Q: The target is a cupin domain-containing protein with this sequence: MMTGPVNIQKTLDSFSELWSPRIVAQFNGYDVRVAKFHGEYLWHSHQDTDELFIVAAGRLLIHLREDGVERFVTLHQGDTYVVPRGIEHKPESDDESHIIMVEPTGTLTVGDTHEDIPDHVDATTGHHVG

The starting design is a 67-residue minibinder: NMTEEDYLARRNRILALMPELIERYRESSRSGGSGALSERSFREIAAGYLQQLESYLEYYERNQARQ

The two are predicted to dock like this:
């Protein structure tokens, strides 16, 4: 049970693992997660849930693929963007970026449909902050 | 940091997307304009490809390729 405020920056400062979200808040059946992105993730999609991205620091490129057409969305610090359910996407960050995500509790990081999971990818439903 | 090999792979991937996008748009135009790709969508996506090519080049040049 979480009873006090959680500082996002202090949470980010507490770990170094990439692609490994920490749950900083839960409300109305949603998680607020924070993660460090660097390099390319894998193509994946969530069939039944949208995914909200907010860039706390750095820059995030999201590859999107819909109906066989690929496009790019670039998010700068302070930007928000919702990837709609069913849309295949791949996050990429040339330099380390700090990303806030909002999605339903229990959502798997690699999604419902995904490429083969590399050994370094943390296929998780999020890590609770101590 | 982006090596020359990483940069070339990313650049070449986008360059391969461009002809696919053009063909998809031409097919939409031939079927009476009711296809999945409007002229506006085509222009926006193509502009995004060019912007991303520039972004990768800028990042690579700043990191001097060998990093």
């Amino acid at each position: 049970m979480m009873t006090g405020p959680v500082n996002i920056q202090k949470t980010l400062d507490s770990f170094s693992e990439l692609w490994s979200p920490r749950i900083v808040a839960q409300f109305n059946g949603y998680d607020v997660r924070v993660a460090k992105f660097h390099g390319e993730y894998l193509w994946h999609s969530h069939q039944d849930t949208d995914e909200l991205f907010i860039v706390a620091a750095g820059r995030l490129l999201i590859h999107l693929r819909e109906d066989g057409v690929e496009r790019f969305v670039t998010l700068h610090q302070g930007d928000t963007y919702v990837v709609p359910r069913g849309i295949e996407h791949k996050p990429e960050s040339d330099d380390e970026s700090h990303i806030i995500m909002v999605e339903p509790t229990g959502t798997l990081t690699v999604g419902d449909t995904h490429e083969d999971i590399p050994d370094h990818v943390d296929a998780t439903t999020g890590h609770h902050v101590g | 940091n982006m090596t020359e090999e990483d940069y070339l792979a990313r650049r070449n991937r986008i360059l391969a997307l461009m002809p696919e996008l053009i063909e998809r748009y031409r097919e939409s135009s031939r079927s009476g304009g009711s296809g999945a790709l409007s002229e506006r969508s085509f222009r926006e996506i193509a502009a995004g490809y060019l912007q991303q090519l520039e972004s990768y080049l800028e990042y690579y040049e700043r990191n001097q390729a060998r990093q």

How does it sit on the target?

A: All structures and binding outcomes here are computed, and none has been checked by experiment. Two binder helices lie against target strands and their neighbouring loops. From helix 1, I14 and L17 rest on target F72, R10 and R13 form salt bridges with target E92 and E70 respectively, and R24 hydrogen-bonds to the backbone of target D67. Helix 2 runs from I45, against target R71, to Y59, beside target D94 and D95. Along the way, its Y49 hydrogen-bonds to the backbone of target E70.

Q: In helix 1, L21 only grazes target V69. What does L21W do?

A: It is predicted to weaken binding greatly. The variant has no reliable placement on the target, so its contacts are unknown. The bulky indole may need more room than this spot offers.

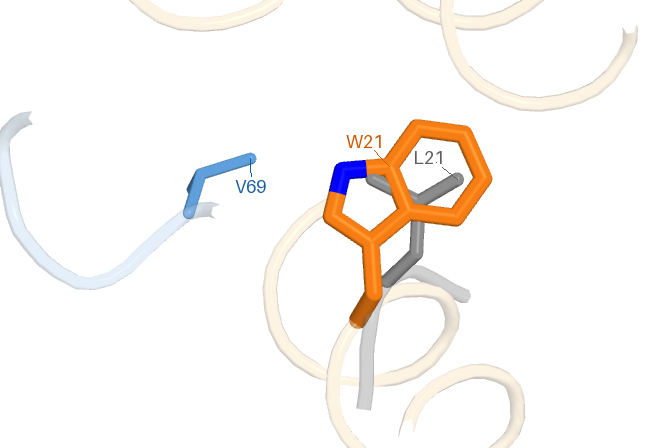
L21W is overlaid on the parent's pose near target V69, with the old side chain gray, the new one orange and the target blue. Only one of the repeated predictions is pictured each time, with dashes for its possible hydrogen bonds; the discussion ignores those that don't recur across predictions.

Q: In helix 2, Q52 lies against target L61 and F72, and Y56 touches and hydrogen-bonds to target E92. What about Q52W+Y56K?

A: The pair underperforms badly in silico, and no dependable complex emerges. Tryptophan could crowd the target strands, or lysine could be a poor substitute for the tyrosine ring. The two effects cannot be separated here.

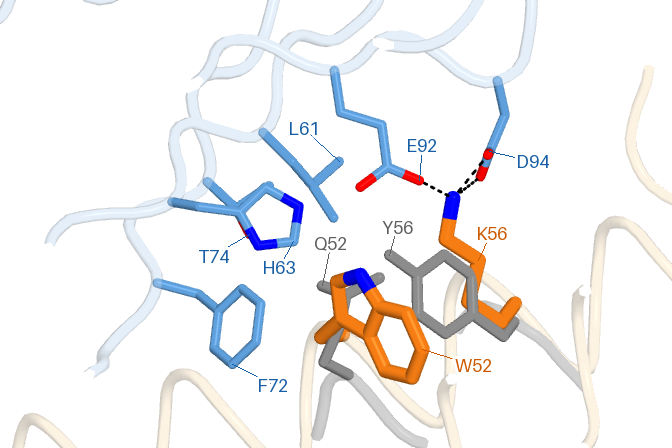
Q52W+Y56K is shown with target L61, H63, F72, T74, E92 and D94.

Q: And Q52A alone, at that same contact with target L61 and F72?

A: This is predicted to improve binding, and the variant becomes the parent sequence, on which further edits are made. Alanine still touches both residues. Binder Y56 now reaches target L61, binder E58 forms a salt bridge with target R59, and binder R13 is no longer near the like charge of target R65. A methyl group probably suits this hydrophobic patch better than a long polar side chain, letting the helix settle.

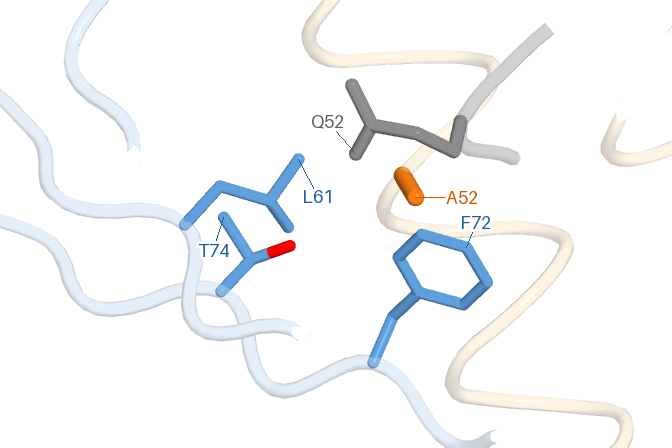
Q52A is shown with target L61, F72 and T74.

Q: I45, in helix 2, now nestles against target V69 and R71. How does I45L fare?

A: It is predicted to be highly damaging, with no trustworthy bound arrangement. The two side chains have the same size but branch differently, so the fit may depend on isoleucine's shape.

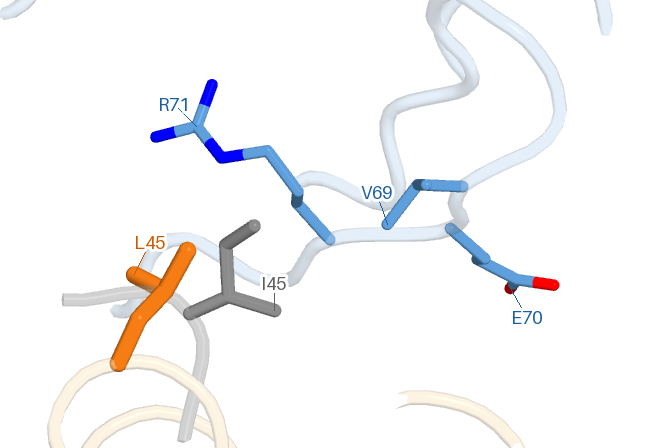
I45L is overlaid on the parent's pose beside target V69, E70 and R71.

Q: Farther along helix 2, Y59 touches target D94 and D95 and hydrogen-bonds to the D94 backbone. What happens with Y59R?

A: The modelled interface deteriorates. Arginine forms salt bridges with target E92 and D94 and still leans on D94, but the backbone hydrogen bond and the D95 contact disappear. An aromatic ring seems to be worth more here than a complementary charge.

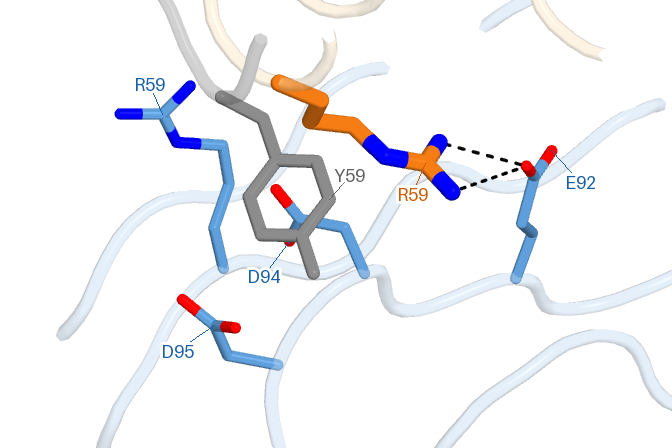
Binder edit Y59R is shown with target R59, E92, D94 and D95.

Q: Back in helix 1, L21 brushes target V69, while R24 rests on it and bonds to the backbone of target D67. What of L21F+R24I?

A: Together they are predicted to impair binding severely, leaving the binder's position uncertain. Isoleucine cannot replace arginine's side-chain hydrogen bond, and phenylalanine adds bulk. Either or both could be responsible.

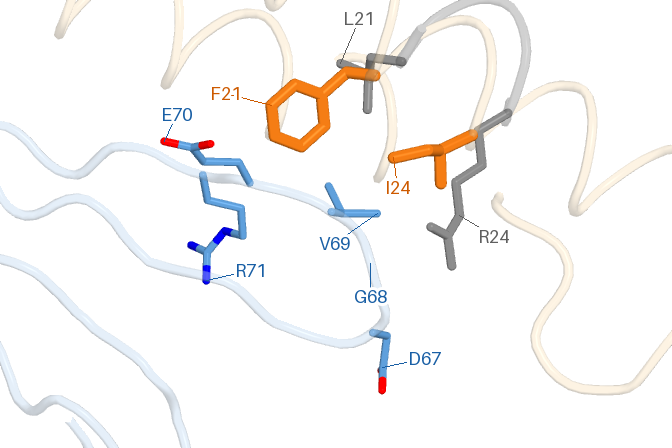
L21F+R24I is overlaid on the parent's pose along target D67 through R71.

Q: Q51, in helix 2, makes only glancing contact with target T74. Does Q51E matter?

A: It is predicted to be tolerated, with no clear gain, so the parent sequence keeps Q51. Glutamate sits more fully against T74, while binder Y59 loses its hydrogen bond to the backbone of target D94. These changes may offset each other.

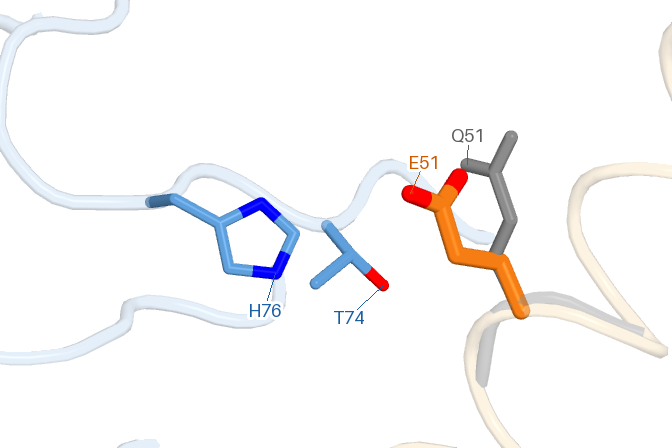
Q51E is shown with target T74 and H76.

Q: The binder's loop residue M2 skims target D94, and Y56 touches target L61 and E92, hydrogen-bonding to the latter. How does M2R+Y56F do?

A: It underperforms by a wide margin in silico and yields no credible binding pose. Phenylalanine lacks the hydroxyl that bonds to E92, a plausible cause, although the arginine may also contribute.

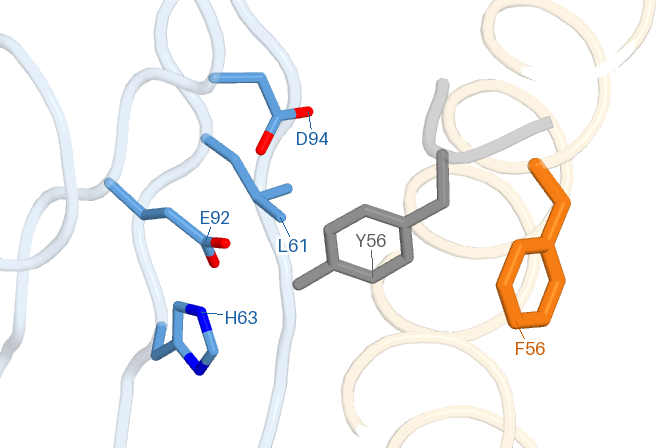
Y56F is overlaid on the parent's pose near target L61, H63, E92 and D94.

Q: S29, in helix 1, has no consistent contact with the target. What does S29L change?

A: Predicted binding stays about level, and the edit is not carried forward. Leucine finds no lasting partner on the target either, which probably explains the indifference.

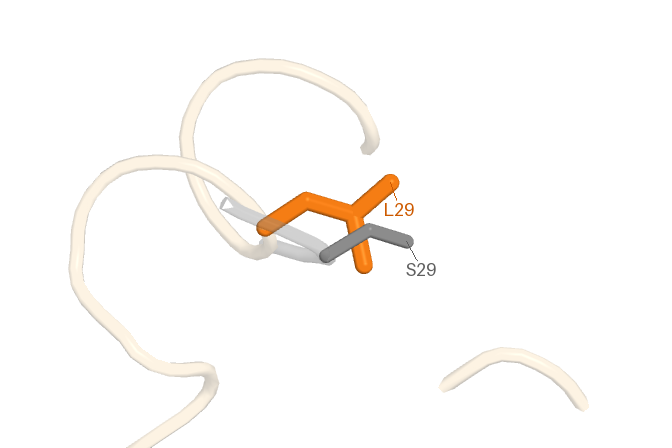
S29L is shown with no target residue close enough to draw.

Q: G48, in helix 2, lies just within reach of target F72. What about G48W?

A: The edit is predicted to weaken binding sharply, and the binder can no longer be placed with confidence. Glycine likely lets the helix pass close to the target strand, so its light contact need not mean there is a cavity to fill.

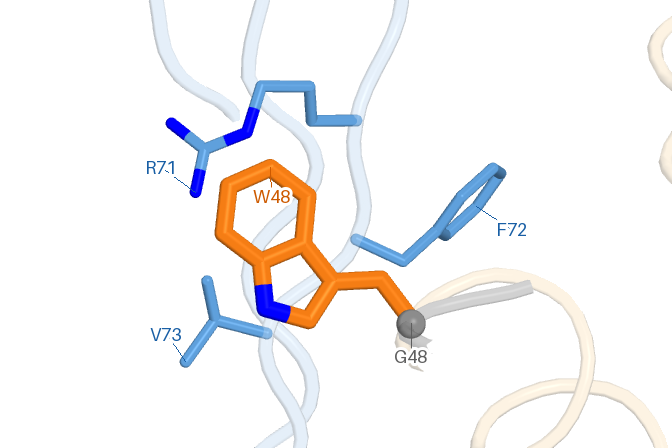
G48W is overlaid on the parent's pose beside target R71, F72 and V73.

Q: L17, in helix 1, presses against target E70 and F72. What follows from L17Q?

A: The modelled interface deteriorates greatly. Glutamine stays against E70 and adds a hydrogen bond to it, but loses F72. The new polar contact apparently cannot make up for hydrophobic packing against that ring.

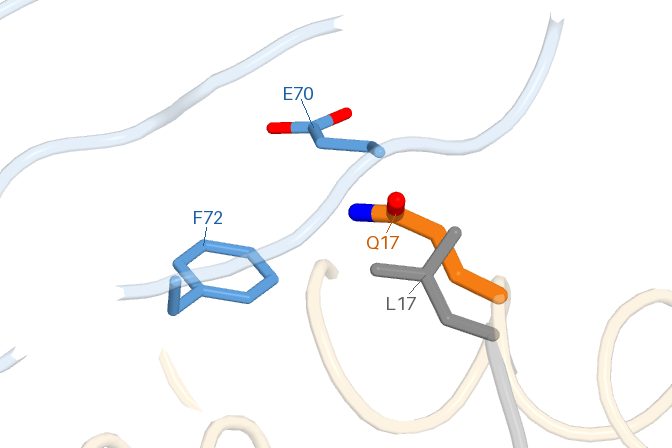
L17Q is shown with target E70 and F72.

Q: S34 sits in a binder loop without a regular target partner, while Y59 contacts target D94 and D95, including the D94 backbone. How does S34P+Y59W compare?

A: It outperforms the parent sequence in silico, and both edits are carried forward. Proline makes no persistent target contact. Tryptophan gives up the backbone hydrogen bond but spreads across target R59, L61, S93 and D94. New hydrogen bonds also join the backbone of binder M2 to target D94, and binder Y56 to target H63. The broader ring is a plausible explanation, but proline might help by stiffening the loop, and neither edit is seen alone.

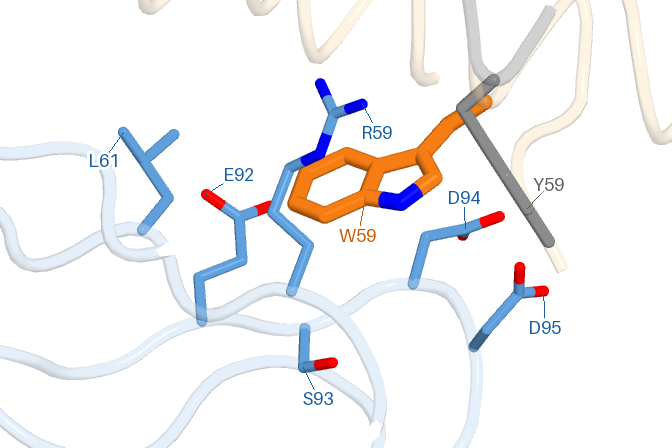
Binder edit Y59W is shown with target R59, L61 and E92 through D95.

Q: E58, in helix 2, has a salt bridge with target R59. What does E58W bring?

A: It is predicted to be advantageous and joins the parent sequence. Tryptophan lies against target R59, while binder E54 takes over the salt bridge. Arginine's flat, charged group pairs well with aromatic rings, so the design probably gains packing while retaining a charge partner.

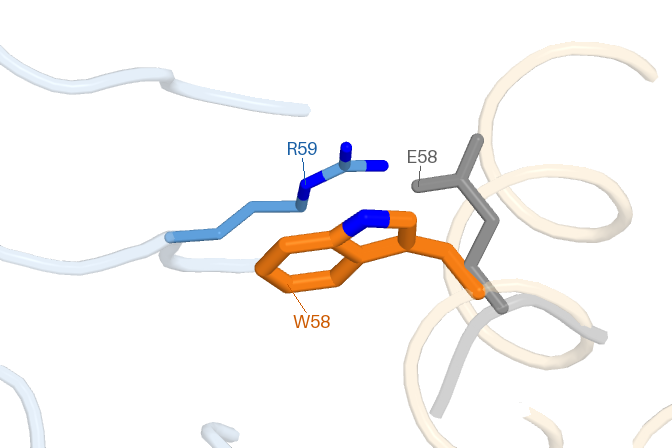
E58W is shown with target R59.

Q: Binder W59 now covers target R59, L61, S93, D94 and D95. What happens with W59R?

A: This is predicted to impair binding heavily. Arginine forms a salt bridge with target E92 but, of the old contacts, keeps only D94. Hydrogen bonds from binder M2, S55 and Y56 to target D94, R59 and H63, respectively, also vanish. As with Y59R, charge seems a poor replacement for a ring, which may also help position the surrounding contacts.

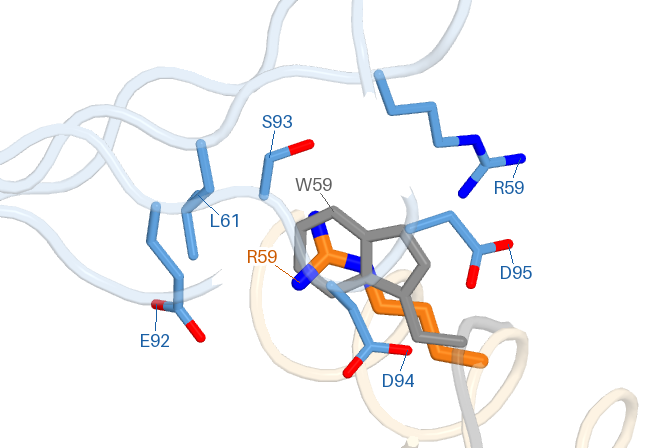
Binder edit W59R is shown with target R59, L61 and E92 through D95.

Q: A52 sits against target L61 and F72. What about A52L?

A: The variant underperforms severely in silico. Leucine touches the same residues, so the contacts alone do not explain it. Since alanine also fares better than glutamine, small size may matter more here than added hydrophobic surface.

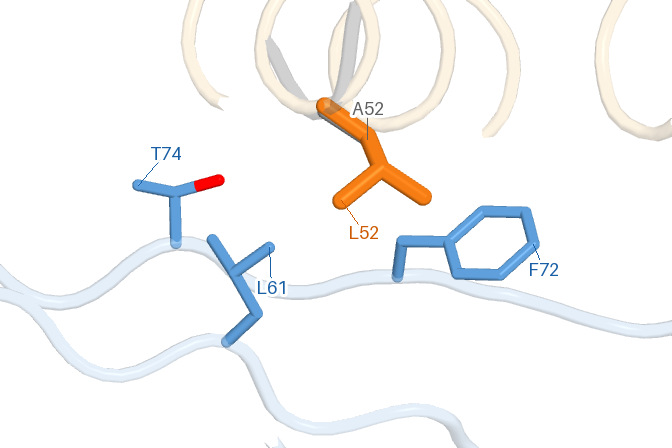
A52L is shown with target L61, F72 and T74.

Q: R62, late in helix 2, forms a salt bridge with target D95. How does R62K fare?

A: The swap is predicted to be tolerated without benefit, and R62 stays. Lysine keeps the salt bridge and rests against D95, suggesting that either positive side chain serves.

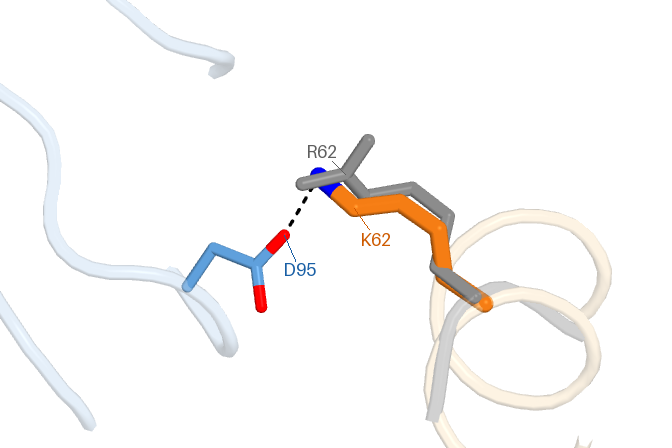
R62K is shown with target D95.

Q: E54, in helix 2, pairs with the charge of target R59. What does E54D do?

A: Predicted binding is essentially unchanged, so the parent sequence retains E54. Aspartate preserves the salt bridge, and binder Y49 gains packing against target E70. The shorter acid appears to have enough reach.

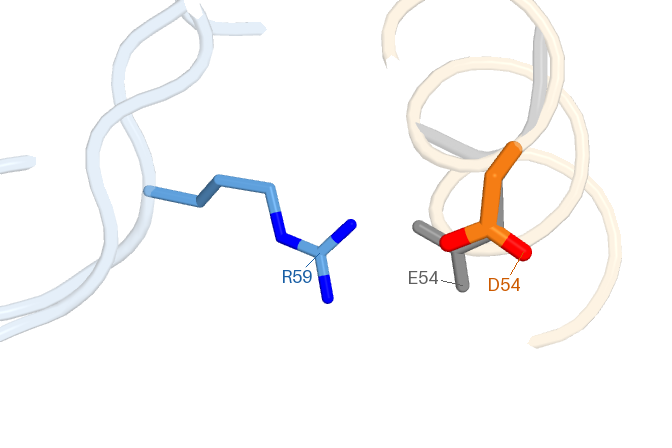
E54D is shown with target R59.

Q: Which design comes out best overall?

A: The one carrying S34P+Q52A+E58W+Y59W. It far outperforms the starting design in silico, and its interface is predicted with confidence.

Its sequence is: NMTEEDYLARRNRILALMPELIERYRESSRSGGPGALSERSFREIAAGYLQALESYLWWYERNQARQ

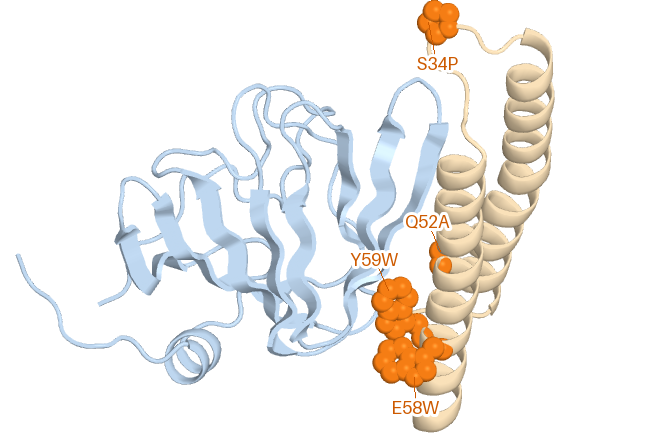
The final complex is shown with the target pale blue, the binder pale orange and the side chains that differ from the start as orange spheres.

Q: What does this target want from a binder, then?

A: The predictions favor a close hydrophobic fit over target L61 and F72. Binder I14 and L17 cover F72, a small alanine at 52 meets both residues, and glycine at 48 seems to leave necessary clearance. Against target V69 and R71, isoleucine is preferred to leucine at binder position 45. Large aromatics suit positions farther along helix 2, with W58 against target R59 and W59 stretching from there to the target's S93 to D95 loop.

Polar contacts surround this core in the model. Binder R10 pairs with target E40 and E92, R13 with target E70, and R62 and R66 with target D95, while E54 and S55 engage target R59. Lysine serves about as well at binder position 62, as does aspartate at 54. Binder R24 and Y49 bond to the target backbone, and Y56 to target H63 and E92. Keeping R24 and Y56 looks prudent, although they are only replaced in paired edits.

The predictions argue against bulk at binder positions 21, 48 and 52, against a polar glutamine at 17, and against trading the ring at 59 for arginine, even when that creates a salt bridge.